Shaping a nanobody against a blue-light-activated protein

The surface this nanobody covers is a mostly helical patch on a blue-light-activated protein from Methylobacterium gregans. One helix presents hydrophobic side chains flanked by acidic ones, and a loop runs alongside it.

Target sequence: MNAHLPAPSPVVLVVEDESLVRMVAVDILEDEGFTILEAANADEAWAILEGRADIGVLFTDVNMPGMMDGLALATLVAERWPHIRLVITSGRRGFGNSEMPDNGQFVQKPYRQIDLMSAIAHAA

Starting nanobody: QVQLVESGGGLVQAGGSLRLSCAASGSISSFNGIGWYRQAPGKERELVAAILILSGAPYYADSVKGRFTISRDNAKNTVYLQMNSLKPEDTAVYYCAADDPPDNRLYWGQGTQVTVSS

Residues are numbered sequentially along each chain, without an antibody numbering scheme. All structures and binding effects here are computed, and none is measured in a laboratory.

At the start, the binder's framework residues Y37 and L47 meet target E18, S19, L20 and M23. CDR2 lies against target M23, D27, I28 and D31, while CDR3 reaches from the helix to the loop at target K109 and P110. Each candidate is compared with the incumbent, the best design so far, and mutations always refer to the binder.

We begin with I34->P/L52->G. I34 in CDR1 grazes target L20, and L52 in CDR2 packs against M23 and D27. The candidate scores far below the incumbent and yields no reliable binding pose. Proline may distort the backbone and glycine removes a packing side chain, so either could be responsible.

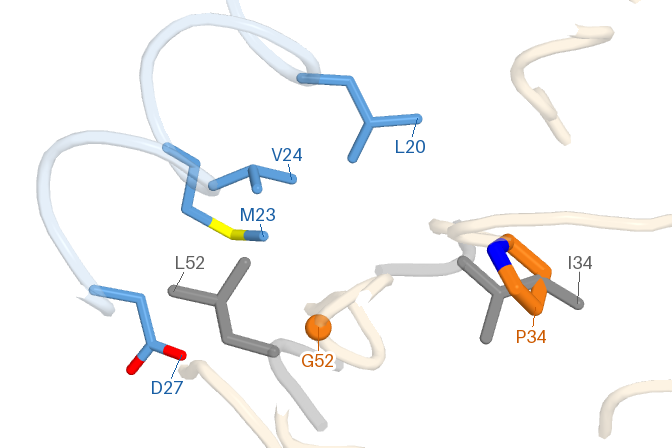
L52->G and I34->P near target L20, M23, V24 and D27, with old side chains gray, new ones orange and target residues blue. Throughout, dashed lines are the polar contacts of just the one model drawn; only those that persist from model to model count as bonds in the text.

Next comes G33->E/L52->V, which revisits L52 and replaces a CDR1 glycine lying just within reach of target L20 and V24. Predicted affinity falls sharply, again without a trustworthy pose. A charge beside those hydrophobic residues could be costly, though the shorter side chain at 52 may contribute.

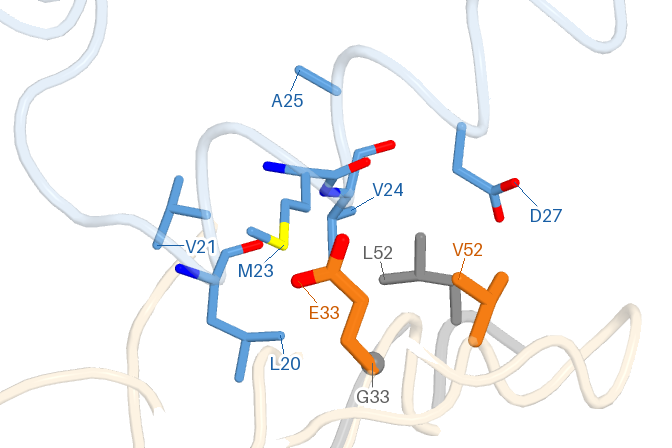
G33->E and L52->V, overlaid on the incumbent's pose, near target L20, M23, V24 and D27.

In N32->I/N104->Q, the CDR1 asparagine rests on target V24 and the CDR3 asparagine on K109 and P110. This pair scores far below the incumbent. No dependable complex emerges, so contacts cannot tell us why.

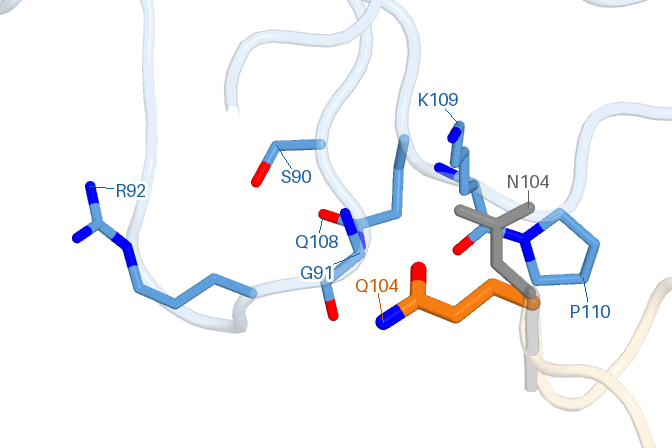
N104->Q, overlaid on the incumbent's pose, near target K109 and P110.

P102->A/N104->F alters two CDR3 residues facing the target loop, where P102 brushes P110 and N104 contacts K109 and P110. Predicted affinity rises, and this candidate becomes the incumbent. F104 now packs on target Y111, A102 lightly touches the same residue, and binder L52 gains contact with V24. Aromatic packing is a plausible benefit, but removing proline may also let CDR3 settle differently.

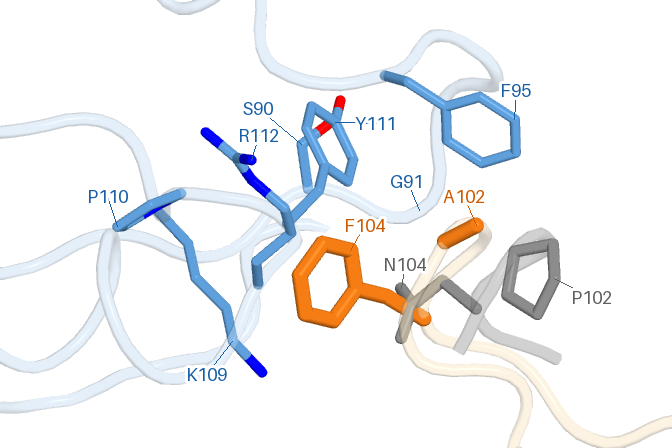
N104->F and P102->A beside target K109, P110, Y111 and R112.

Now consider G35->N/S55->T. G35 barely reaches target L20, while S55 hydrogen-bonds to D27 through both backbone and side chain. The result is a steep fall in predicted affinity, with no credible pose. Asparagine may need more room than position 35 offers, or threonine's methyl group may disturb the bonds to D27.

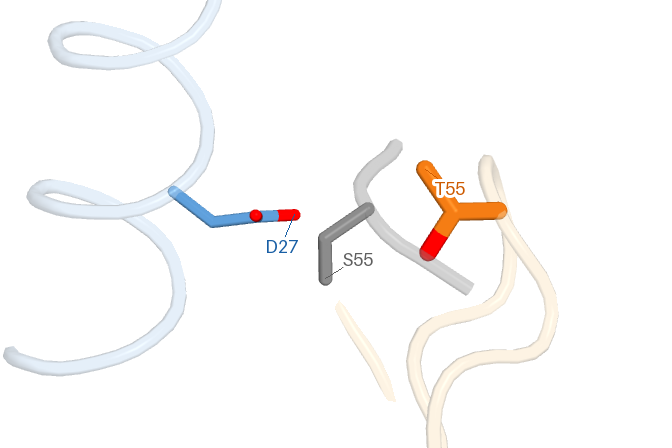
S55->T, overlaid on the incumbent's pose, beside target D27.

G33->Y/R105->M changes the glycine near target L20 and V24 along with a CDR3 arginine that has no stable target contact. The candidate scores about level with the incumbent, which stays. The pose shifts: Y33 packs on L20, as do binder A50 and Y59, and N32 bonds to the target Y111 backbone. M105 remains uninvolved, and binder Y37 loses its hydrogen bonds to E18 and L20, so gains and losses may cancel.

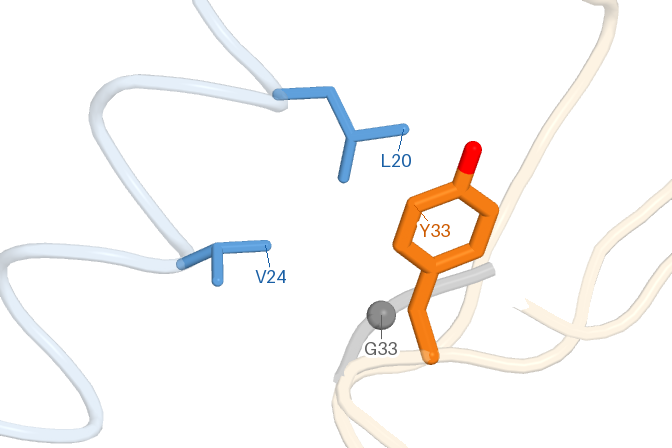
G33->Y beside target L20 and V24.

With D99->V/R105->Q, the same arginine changes alongside a CDR3 aspartate that rests on target V24. Predicted affinity holds roughly steady, and neither mutation is kept. V99 packs on target L20, V21 and V24, binder F104 also reaches V24, and Q105 grazes K109. Valine seems suited to this nonpolar patch, yet the added contacts bring no clear gain in this pair.

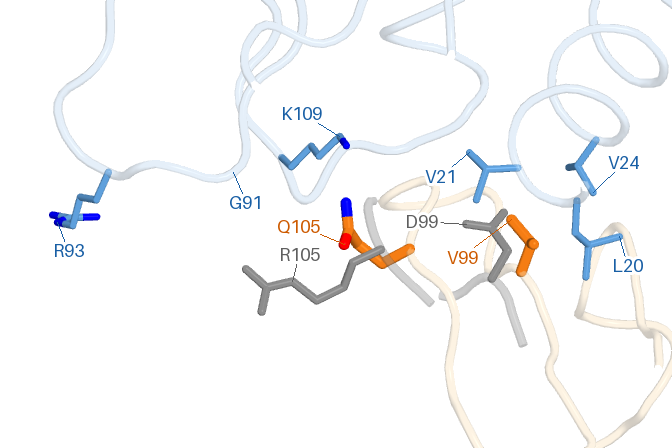
D99->V and R105->Q with target L20, V21, V24 and K109.

The next candidate is I34->G/L54->I. I34 lightly contacts target L20, and L54 packs on D27 and I28 while its backbone bonds to D27. It scores below the incumbent. I54 keeps that bond and packs on I28 and D31, and G34 still skims L20. Such modest contact changes explain little, although losing the isoleucine at 34 might weaken the nanobody's own core.

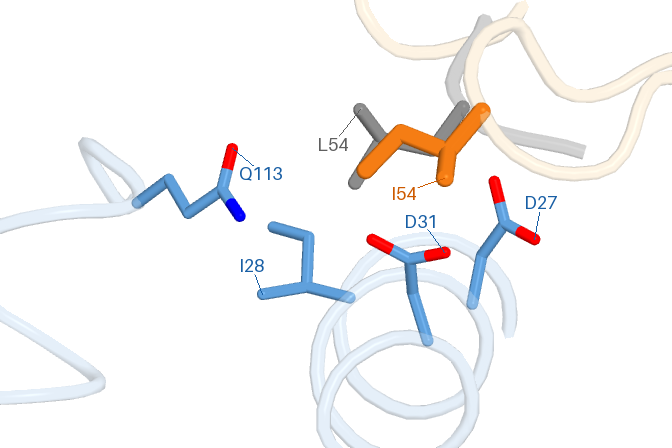
L54->I beside target D27, I28 and D31.

L52->F/L106->S replaces two leucines, the first lying on target M23, V24 and D27 and the second, in CDR3, on E18, L20 and V21. Here predicted affinity falls. F52 adds L20 to its contacts, but S106 disengages, the pose moves and binder F104 leaves target Y111. New contacts from binder N32 and P101 to the target loop apparently fail to make up for the lost packing.

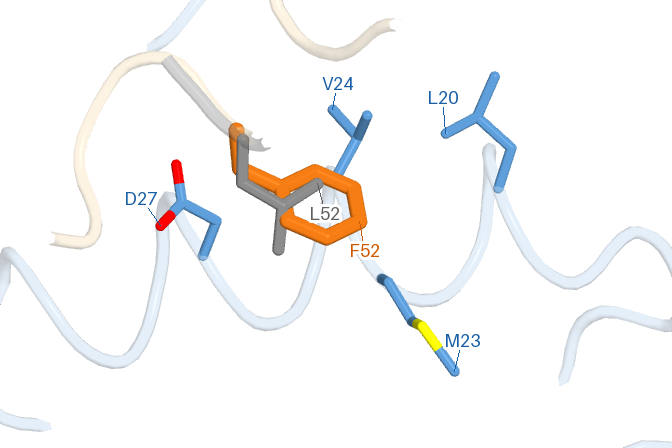
L52->F against target L20, M23, V24 and D27.

F104->E/L106->F changes that second leucine together with the phenylalanine on target Y111. Predicted affinity is essentially unchanged, so the incumbent remains. E104 only brushes target P110, while F106 retains L20 and V21. Binder N32 gains a bond to the Y111 backbone and P101 packs on P110, which may compensate. At this stage, then, a ring at 104 is not indispensable.

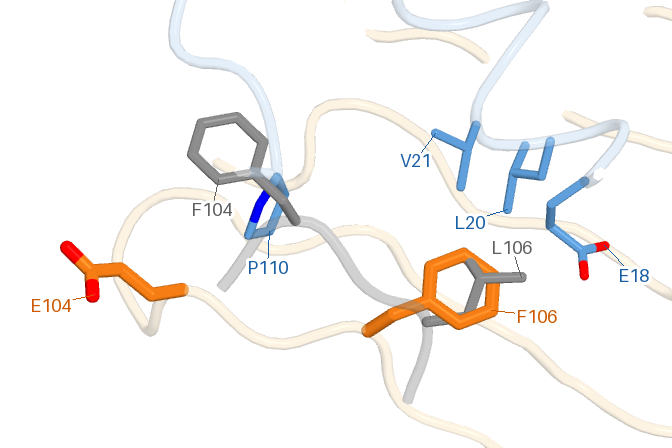
F104->E and L106->F near target E18, L20, V21 and P110, with the old binder overlaid on the new pose.

D99->V/P101->R again replaces the aspartate on target V24, this time with a proline that barely meets Y111. The candidate scores above the incumbent and takes its place. V99 covers target L20, V21 and V24, and R101 packs on Q113 and forms a backbone-to-backbone hydrogen bond with it. Binder D103 and F104 make similar bonds with Y111, and F104 reaches V24, while L54 loses its bond to D27.

Since D99->V gave no gain alongside R105->Q, the change at 101 probably matters, perhaps in concert with valine. Proline has no backbone NH and restricts loop shape, so its removal may count for more than arginine's charge.

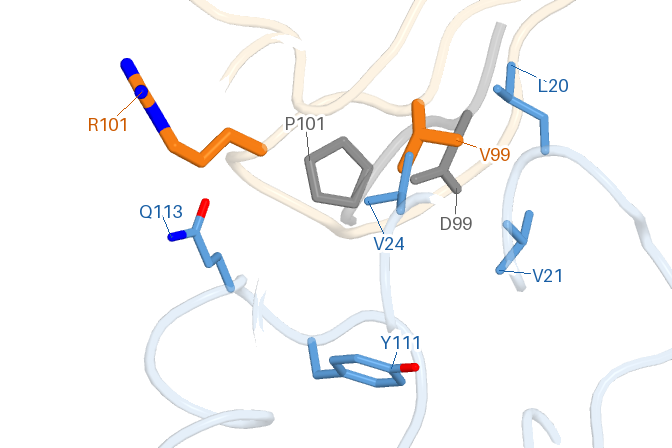
D99->V and P101->R with target L20, V21, V24, Y111 and Q113.

In G35->L/L54->V, the glycine near target L20 grows and the leucine on D27, I28 and D31 shrinks. Predicted affinity falls a long way, and no convincing pose is found. Both replacements of G35 so far share this result, suggesting tight space, though neither is tested alone.

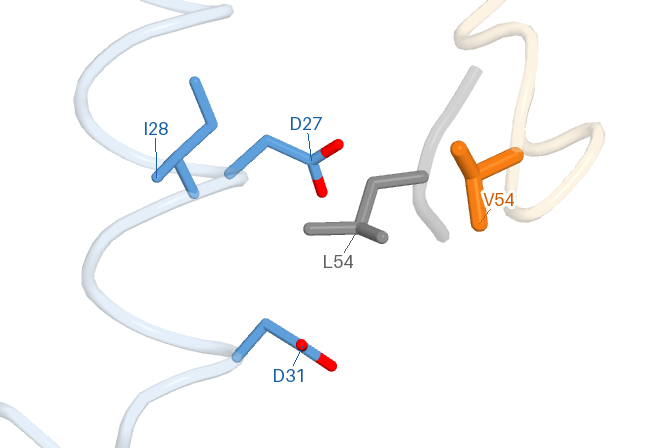
L54->V, overlaid on the incumbent's pose, near target D27, I28 and D31.

N32->Y/Y59->L acts on an asparagine now touching target V24 and I28 and a CDR2 tyrosine on M23. This combination scores below the incumbent. Both new residues keep those contacts, and Y32 bonds to the target Q113 backbone. However, binder R101 loses Q113 and L54 loses D27, so the tyrosine may be displacing a more useful partner.

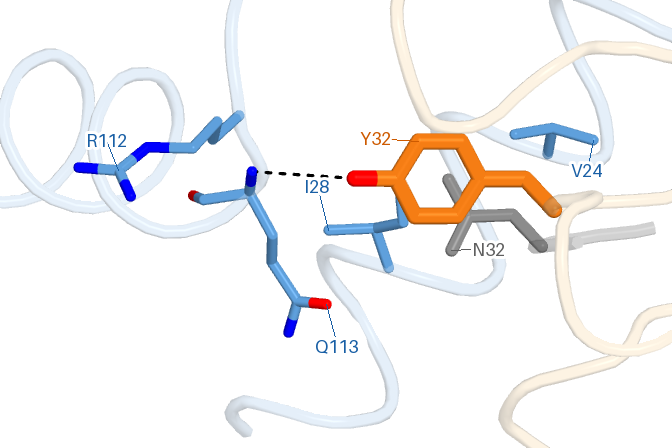
N32->Y among target V24, I28, R112 and Q113.

A97->L/D103->S changes two CDR3 residues: A97 grazes target L20, and D103 pairs its backbone with Y111. Predicted affinity falls. L97 packs on L20, but S103 only skims P110 and Y111. Binder R101 releases Q113, and F104 trades V21 for Q113. Either mutation could be pulling CDR3 out of its backbone pairing.

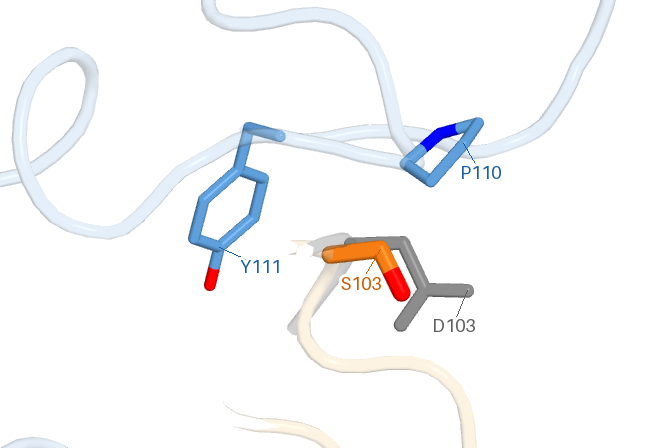
D103->S beside target P110 and Y111.

L52->V/A98->L shortens the leucine on target M23, V24 and D27 and enlarges a CDR3 alanine that just reaches L20. It scores below the incumbent. V52 keeps the same partners, and binder L54 regains its bond to D27. L98 makes no lasting target contact, while N32 loses I28 and R101 loses Q113, so the added bulk may reshape CDR3. Valine at 52 permits a pose here, which hints that G33->E was the greater problem earlier.

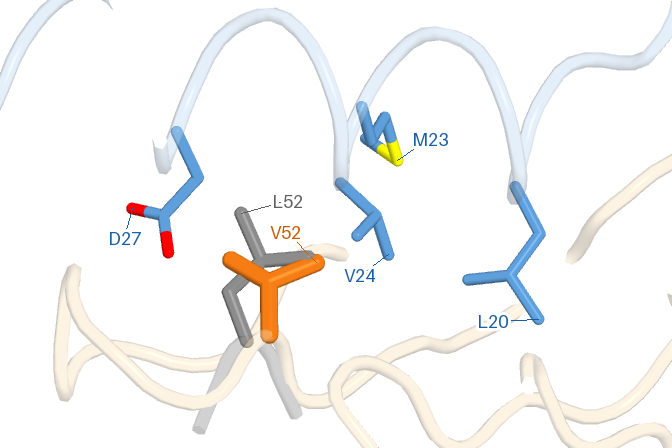
L52->V with target L20, M23, V24 and D27.

The best design overall therefore carries D99->V/P101->R/P102->A/N104->F, all in CDR3. It scores far above the start, with moderate confidence in its predicted interface.

Final nanobody: QVQLVESGGGLVQAGGSLRLSCAASGSISSFNGIGWYRQAPGKERELVAAILILSGAPYYADSVKGRFTISRDNAKNTVYLQMNSLKPEDTAVYYCAAVDRADFRLYWGQGTQVTVSS

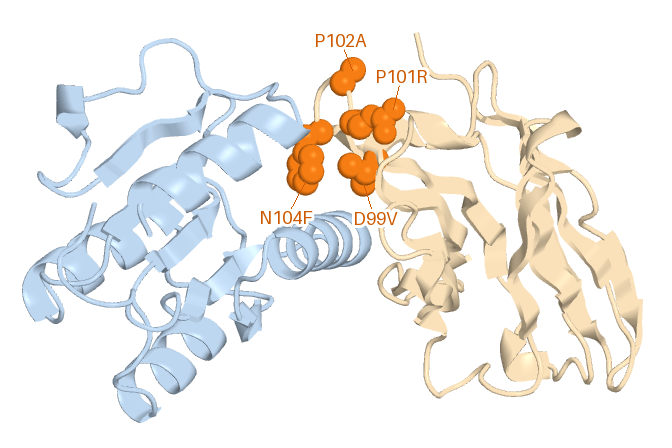
The whole final complex, with the target pale blue, the binder pale orange and side chains that differ from the start as orange spheres.

For this target, the predictions favor nonpolar cover over L20, V21, M23 and V24, supplied by binder L47, L52, Y59, V99 and L106. The large ring of binder F104 bridges helix and loop, touching target V21, V24, A25, I28, Y111 and L116. The acidic edges take polar partners: binder Y37 and R45 meet target E18 with a hydrogen bond and a salt bridge, and S55 bonds to D27 while L54 packs beside it.

The predictions also favor a CDR3 without proline at 101 and 102, whose backbone at 101, 103 and 104 can pair with target Q113 and Y111. With the caution that every mutation is tested in a pair, they argue for keeping binder G35, I34 and L54, and against an acid at 33, a small polar residue at 106, or extra bulk at 32, 97 and 98 that may disturb this pairing.